# Substitutions in a minibinder against a DUF6922 protein

The starting design was a 77-residue, four-helix minibinder, modelled against a largely helical surface of a DUF6922 domain-containing protein from Chloroflexota.

Target sequence: MRDEASDAEIPISTCWLFPEYNFDLMTAEEFFPVIVERILNRGSWAEIRWLLNRYERERIAAWVQRHGYRRLDKRALHYWCWMLGIQAVHKPPWEIESQAIQ

Starting binder: SEEEEALAGLSPEERREYRRIARVFRAIFYSMTDAQLDNPRARRIFIRLGQLIIGNFTAEDLREARRLLREFNALAQ

Computed backbone of the complex, before any changes:
Amino acid sequence: MRDEASDAEIPISTCWLFPEYNFDLMTAEEFFPVIVERILNRGSWAEIRWLLNRYERERIAAWVQRHGYRRLDKRALHYWCWMLGIQAVHKPPWEIESQAIQ
Amino acid sequence: SEEEEALAGLSPEERREYRRIARVFRAIFYSMTDAQLDNPRARRIFIRLGQLIIGNFTAEDLREARRLLREFNALAQ
Repeated sequence: MRDEASDAEIPISTCWLFPEYNFDLMTAEEFFPVIVERILNRGSWAEIRWLLNRYERERIAAWVQRHGYRRLDKRALHYWCWMLGIQAVHKPPWEIESQAIQ
Repeated sequence: SEEEEALAGLSPEERREYRRIARVFRAIFYSMTDAQLDNPRARRIFIRLGQLIIGNFTAEDLREARRLLREFNALAQ
């Protein structure tokens, strides 16, 4: 399917979120972690709707649970924990580097 | 096209109002204080509004979204 499918794999409106990548070469499956991070933090609601329809809710929730503390803005983290039913998120060890040295 | 399908039941004016509400909702959320983020009533409002915004959005949902924003503004003031 050639029509809008190539533009619809990752919404063209999101290209601004990925300045360090060649957007034309990105795929939704291979770039899941960065796509989720950028859209949950700064995506428009249309882009968020796409995200939630493109990936399983459980996969997004697992990413937020593991990486959200470090990767999402505090406000985005609270919102997505509310929306996805997440009770607690992991604090990555690198967030407490001084404790790890001790 | 996901948005076009979700908004299919709205007039052009109602679609513009949806987009305005969705943008305002995001802006308000970024401005919430820590106390508001921990407030169960604010949580309920924003969960419900988020559900409306990302679903199939009807004219009745538009009225509810406006009411929810008024409710939040009263809570925040």

Binder helices 2 and 4 met around target Trp45 and also covered target Trp82. Helix 1 and the end of helix 4 engaged target Arg49, while helix 3 lay beside target Lys74, Arg75 and His78. All structures and binding outcomes here are predictions, with no experimental measurements behind them.

## Ile54Val

Binder Ile54, at the end of helix 4, rested against target Trp45 and Met83. Shortening it to valine was predicted to leave binding about the same, so the starting design remained the running best. Valine kept the backbone hydrogen bond to target Arg49 and traded Met83 for Leu52, apparently an even exchange.

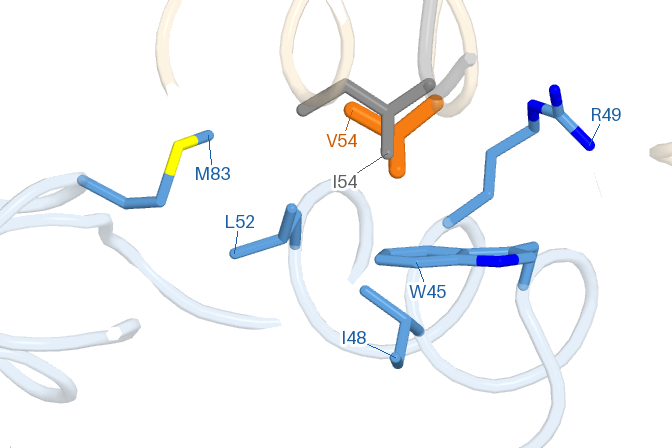
Ile54Val, with the old side chain gray, the new one orange, and target residues including Trp45, Leu52 and Met83 blue. Dashes in these pictures mark polar contacts in a single prediction; only those that persist from model to model count as bonds in the text.

## Glu3Val + Leu37Asn + Ile47Tyr

Binder Glu3 grazed target Ala46 and Arg49, Leu37 lay against target Arg75 and His78, and Ile47 met target Trp82. The variant was predicted to impair binding and could not be placed reliably. Polar asparagine or bulky tyrosine may have disturbed nonpolar packing.

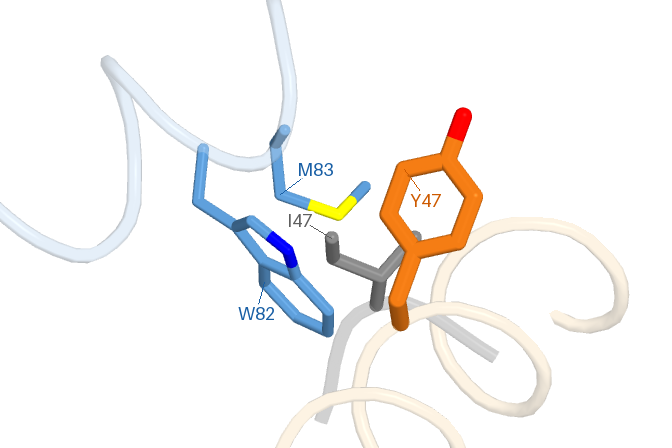
Ile47Tyr beside target Trp82 and Met83.

## Arg43Leu

In binder helix 4, Arg43 leaned on target Trp82. Leucine made little difference to predicted binding and was not kept. It only brushed target His78, suggesting that arginine's contact was dispensable.

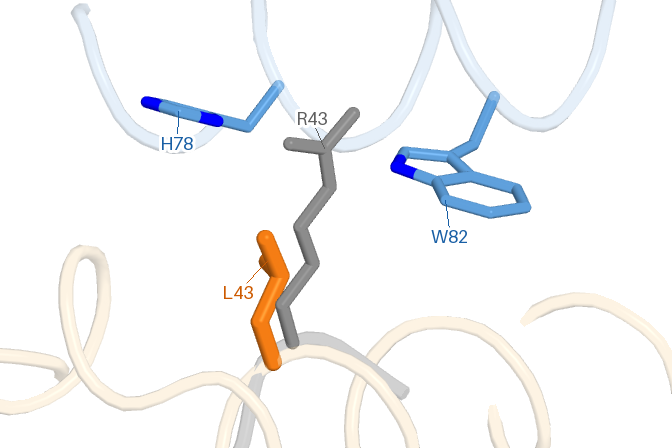
Arg43Leu near target His78 and Trp82, with the old binder overlaid on the new pose.

## Ile47Phe + Gln51Tyr + Ile53Gln

Along binder helix 4, Ile47 touched target Trp82, Gln51 skimmed target Met83, and Ile53 covered target Trp45. Together the substitutions were predicted to impair binding, and no dependable arrangement emerged. Crowding by the new rings or poorer cover of Trp45 could have been responsible.

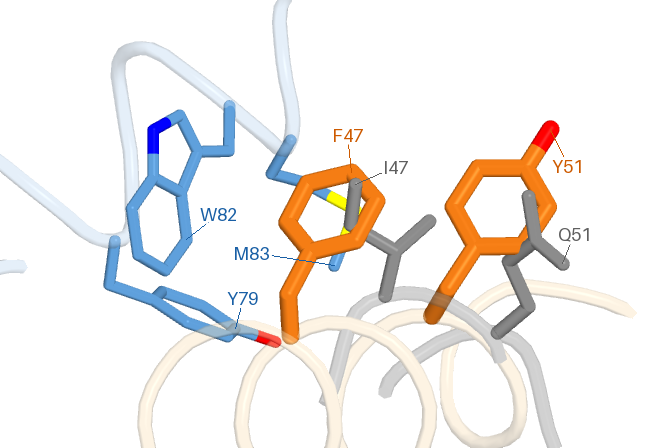
Ile47Phe + Gln51Tyr near target Tyr79, Trp82 and Met83.

## Arg26Leu + Met32Gln + Leu37Tyr + Ile47Leu

Binder Arg26 hydrogen-bonded to the backbone of target Gly43, and the Met32 backbone to target Arg75. Binder Leu37 and Ile47 lay along target Arg75, His78 and Trp82. Predicted binding hardly moved, and the running best stood. Both hydrogen bonds disappeared, but Leu26 met target Ser44 and Trp45, Tyr37 bonded to the backbone of target Tyr79, and Leu47 stayed on target Trp82. Gains and losses may have cancelled.

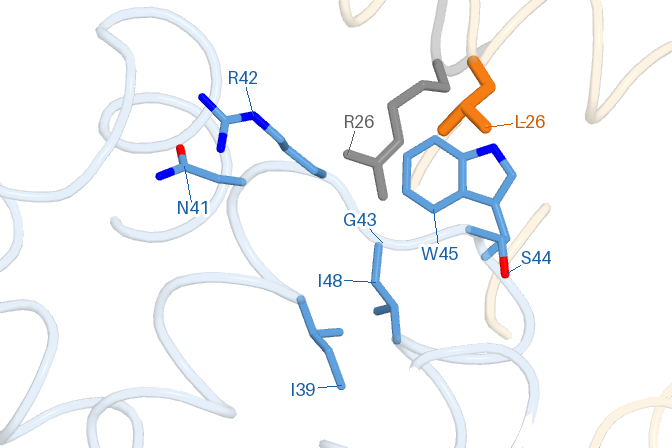
Arg26Leu near target Gly43, Ser44 and Trp45.

## Ile54Leu

This substitution moved the branch point of binder Ile54, the side chain against target Trp45 and Met83. It was predicted to improve binding greatly, and the variant became the running best. Leucine retained target Trp45 and the backbone bond to Arg49, and now nestled against Ile48 and Arg49 instead of Met83. Since leucine and isoleucine are the same size and valine had changed little, branching farther from the backbone probably fitted this site better.

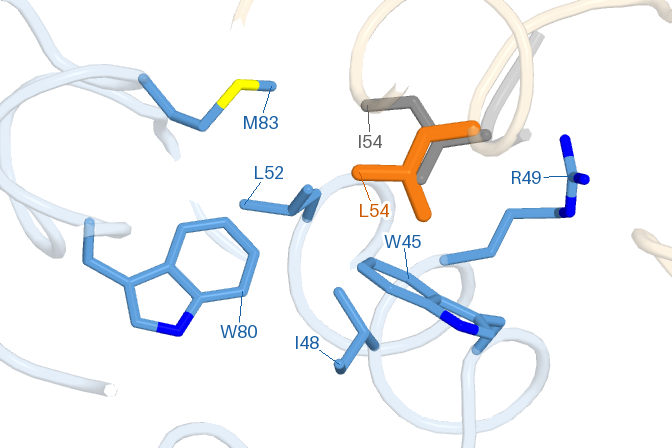
Ile54Leu among target Trp45, Ile48, Arg49 and Met83.

## Asp34Lys

Asp34, in binder helix 3, formed salt bridges with target Lys74 and Arg75. Reversing its charge was predicted to impair binding. Lysine found no lasting contact, probably because this positive patch repelled it.

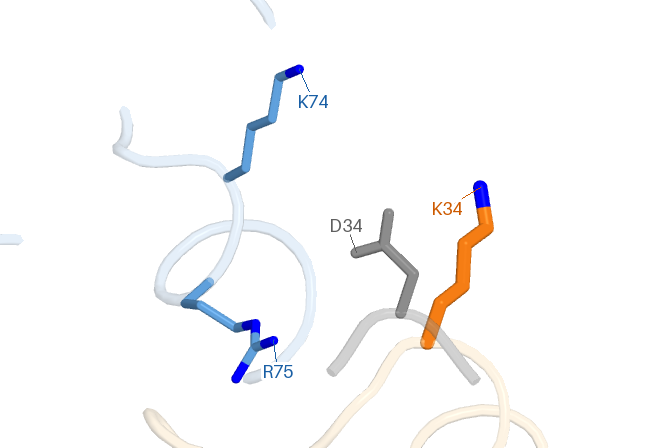
Asp34Lys beside target Lys74 and Arg75.

## Glu2Gln + Glu3Arg + Phe25Tyr

Binder Glu2 hydrogen-bonded to target Asn53, Glu3 touched target Ala46, and Phe25 sat against target Trp45 and Tyr79. The combination was predicted to impair binding severely. Gln2 and Arg3 made only glancing contacts, although Tyr25 gained a hydrogen bond to target Tyr79. A more positive helix 1 near target Arg49, or the cost of burying a hydroxyl, may explain the loss.

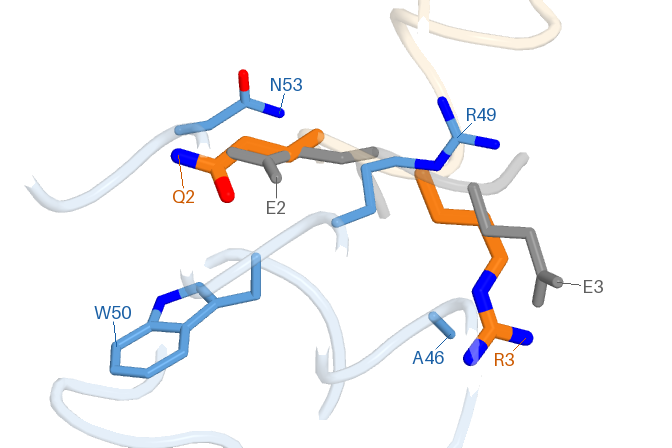
Glu2Gln + Glu3Arg near target Ala46, Arg49, Trp50 and Asn53.

## Met32Leu

Binder loop residue Met32 held target Arg75 through a backbone hydrogen bond. With leucine, predicted binding was essentially unchanged, and methionine was retained. The bond survived, as might be expected for a contact made by the main chain.

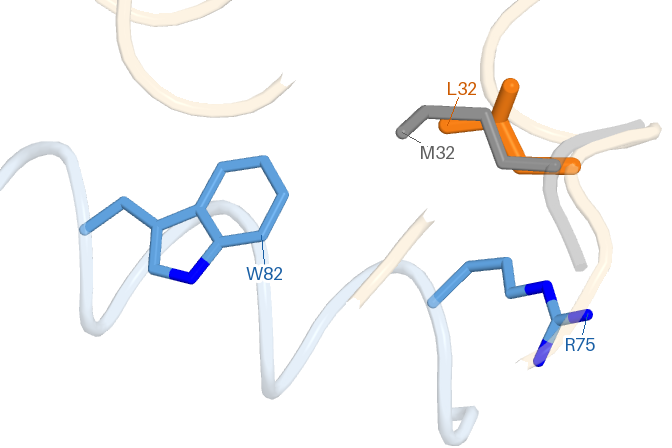
Met32Leu with target Arg75 and Trp82.

## Ala22Glu

In binder helix 2, Ala22 lay against target Trp45 and hydrogen-bonded to it through the backbone. Glutamate was predicted to impair binding. It still touched the ring, but the bond was gone, suggesting that a small side chain allowed the necessary close approach.

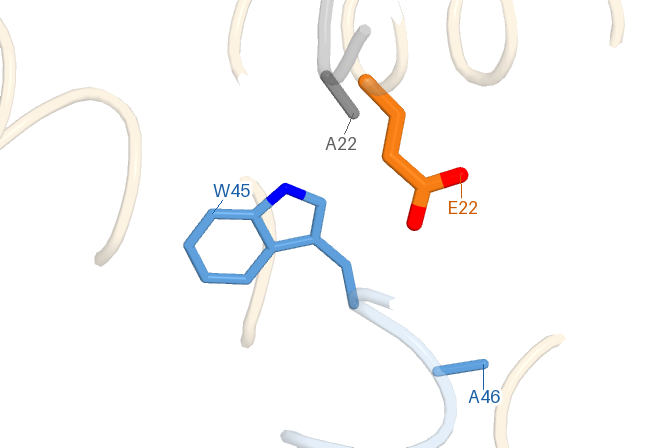
Ala22Glu beside target Trp45 and Ala46.

## Phe29Arg + Phe46Gln + Ile47Val

Binder Phe29, Phe46 and Ile47 all contacted target Trp82, and Phe29 also reached target Arg75 and Tyr79. Replacing them was predicted to improve binding by a large margin, giving a new running best. Arg29 bonded to the backbone of target Gly43 and lay against Trp45. Gln46 met target Tyr79 through packing and a backbone hydrogen bond, while Val47 touched target Trp82 and Met83. Removing two rigid rings may have let the helices settle around the target's own aromatics, but no substitution was tested alone.

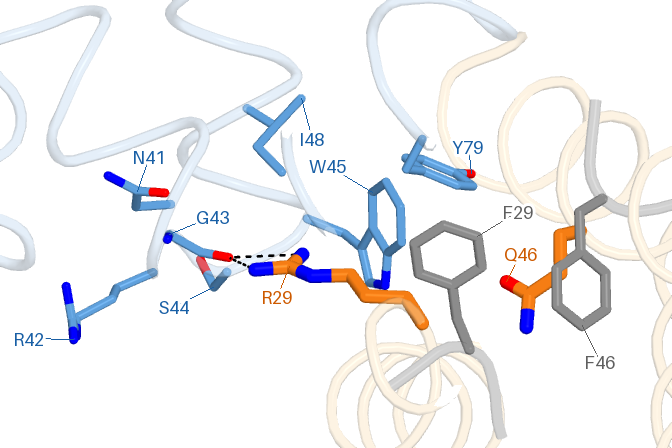
Phe29Arg + Phe46Gln near target Gly43, Trp45 and Tyr79.

## Glu2Tyr + Tyr30Asn + Asp38Phe + Arg43Lys

Binder Glu2 touched target Arg49 and Asn53, and Arg43 touched target Trp82. Binder Tyr30 was extensively engaged, with hydrogen bonds to target Trp80 and the Leu40 backbone, whereas binder Asp38 had no consistent partner. This variant was predicted to improve binding, and all four substitutions were carried forward. Phe38 spread across target Lys74, His78 and Trp82, Tyr2 added target Trp50, and Lys43 kept target Trp82. Asn30 lost touch with the target, so the new aromatic contacts may have outweighed that loss.

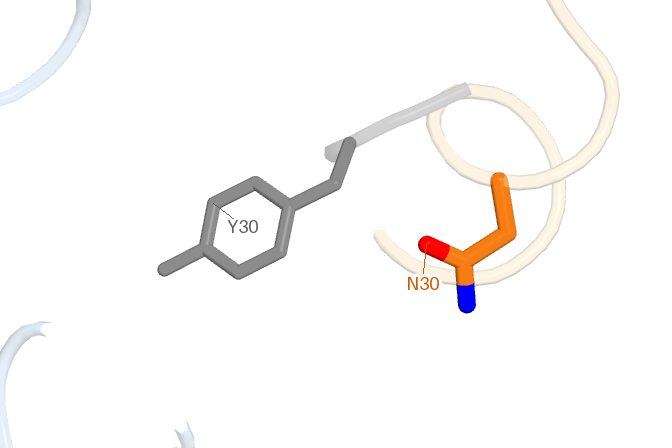
Tyr30Asn, with the old binder overlaid on the new pose and no target residue near enough to draw.

## Ala6Arg + Gln46Met + Ile53Asp

Binder Ala6 just reached target Arg49, Gln46 engaged target Tyr79, and Ile53 rested on target Trp45. These substitutions were predicted to impair binding sharply. Asp53 gained a salt bridge with target Arg49, but Arg6 brought a like charge close to that residue, and binder Tyr2 lost its contacts. Met46 also lacked the backbone bond to target Tyr79. Repulsion may have displaced helix 1, although the effects could not be separated.

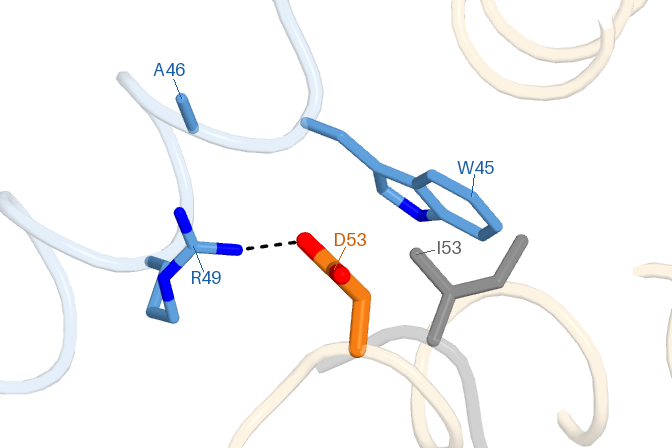
Ile53Asp beside target Trp45, Ala46 and Arg49.

## Glu3Ile + Asp34Gln + Gly50Leu

Binder Glu3 brushed target Ala46 and Arg49, Asp34 paired with target Lys74 and Arg75, and Gly50 bordered target Trp45, Tyr79 and Met83. A large impairment of binding was predicted, with the binder's placement left uncertain. Glutamine cannot form salt bridges, and leucine may not have fitted where glycine had been.

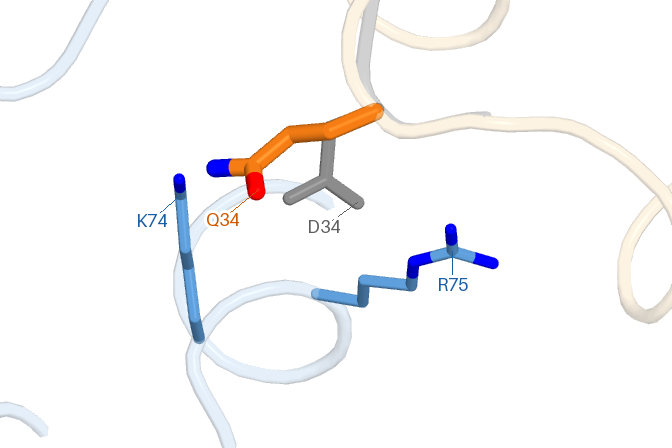
Asp34Gln near target Lys74 and Arg75, with the variant overlaid on the earlier design's pose.

## Phe25Leu

Phe25, in binder helix 2, lay against target Trp45. Exchanging its ring for leucine was predicted to impair binding. Leucine still reached Trp45, but binder Arg29, Phe38 and Gln46 lost contacts with target Arg75, Trp82 and Tyr79, respectively. The larger ring may have braced the wider interface.

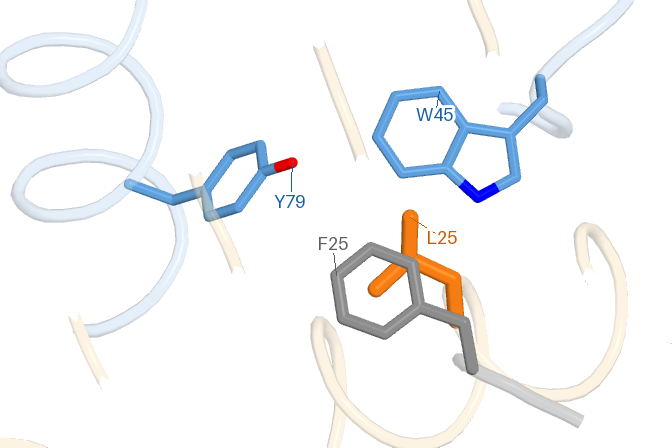
Phe25Leu with target Trp45 and Tyr79.

## Thr33Trp + Gln46Leu + Leu54Gln

Binder Thr33 grazed target Arg75, Gln46 met target Tyr79, and Leu54 sat among target Trp45, Ile48, Arg49 and Trp80. The variant was predicted to impair binding greatly and yielded no trustworthy complex. A polar amide in the largely hydrophobic site of Leu54 was a plausible cause, though the other substitutions may have contributed.

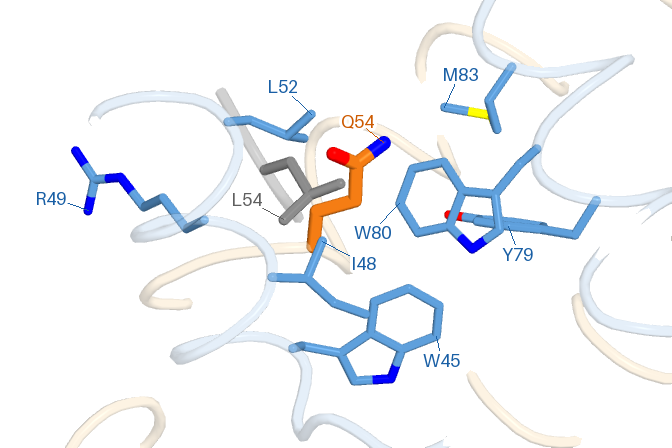
Leu54Gln among target Trp45, Ile48, Arg49 and Trp80.

## Phe38Tyr

In binder helix 3, Phe38 covered target Lys74, His78 and Trp82. Adding a hydroxyl left predicted binding much as it was, so phenylalanine stayed. Tyrosine hydrogen-bonded to target His78, a gain perhaps offset by the lost salt bridge between binder Asp34 and target Lys74.

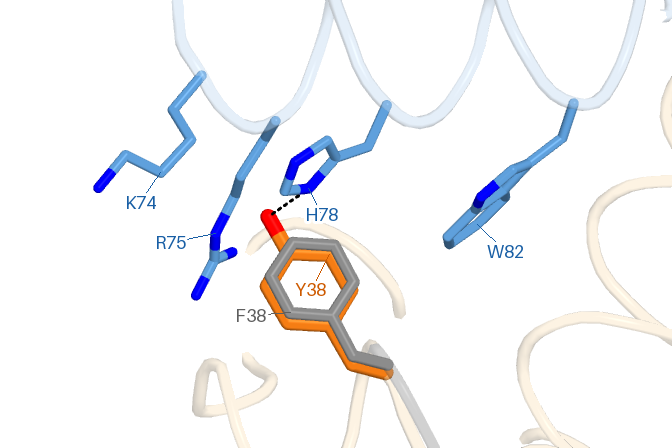
Phe38Tyr near target Lys74, Arg75, His78 and Trp82.

## The final design

The best design overall carried Glu2Tyr + Phe29Arg + Tyr30Asn + Asp38Phe + Arg43Lys + Phe46Gln + Ile47Val + Ile54Leu. It was predicted to bind far better than the starting design, and its interface was modelled with confidence.

Final binder: SYEEEALAGLSPEERREYRRIARVFRAIRNSMTDAQLFNPRAKRIQVRLGQLILGNFTAEDLREARRLLREFNALAQ

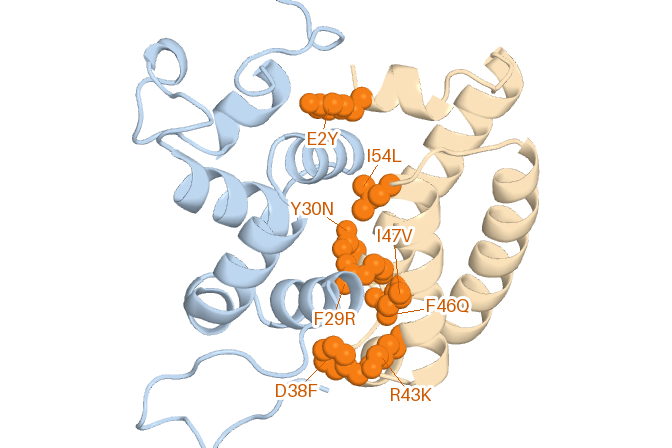
The final complex, with the target pale blue, the binder pale orange and the substituted side chains as orange spheres.

## What the predictions favored

Around target Trp45, the predictions favored closely fitted nonpolar binder residues: small Ala22, aromatic Phe25 and especially Leu54, each supported by a single substitution. Binder Ile53 added to this cluster, while Tyr18 and the backbone of residues 53 to 55 hydrogen-bonded to target Arg49. Opposite target Lys74 and Arg75, acidic Asp34 was preferred.

Evidence from combined substitutions was less specific. It favored aromatic rings at binder positions 2 and 38, arginine at 29, Gln46 against target Tyr79, and compact Val47 against target Trp82 and Met83. Binder positions 32 and 43 tolerated leucine.

The predictions argued against a positive charge at binder position 34, a larger, charged residue at 22 and loss of the ring at 25. More tentatively, they disfavored arginines in helix 1 near target Arg49, bulk at binder position 50, and polar side chains at 53 or 54.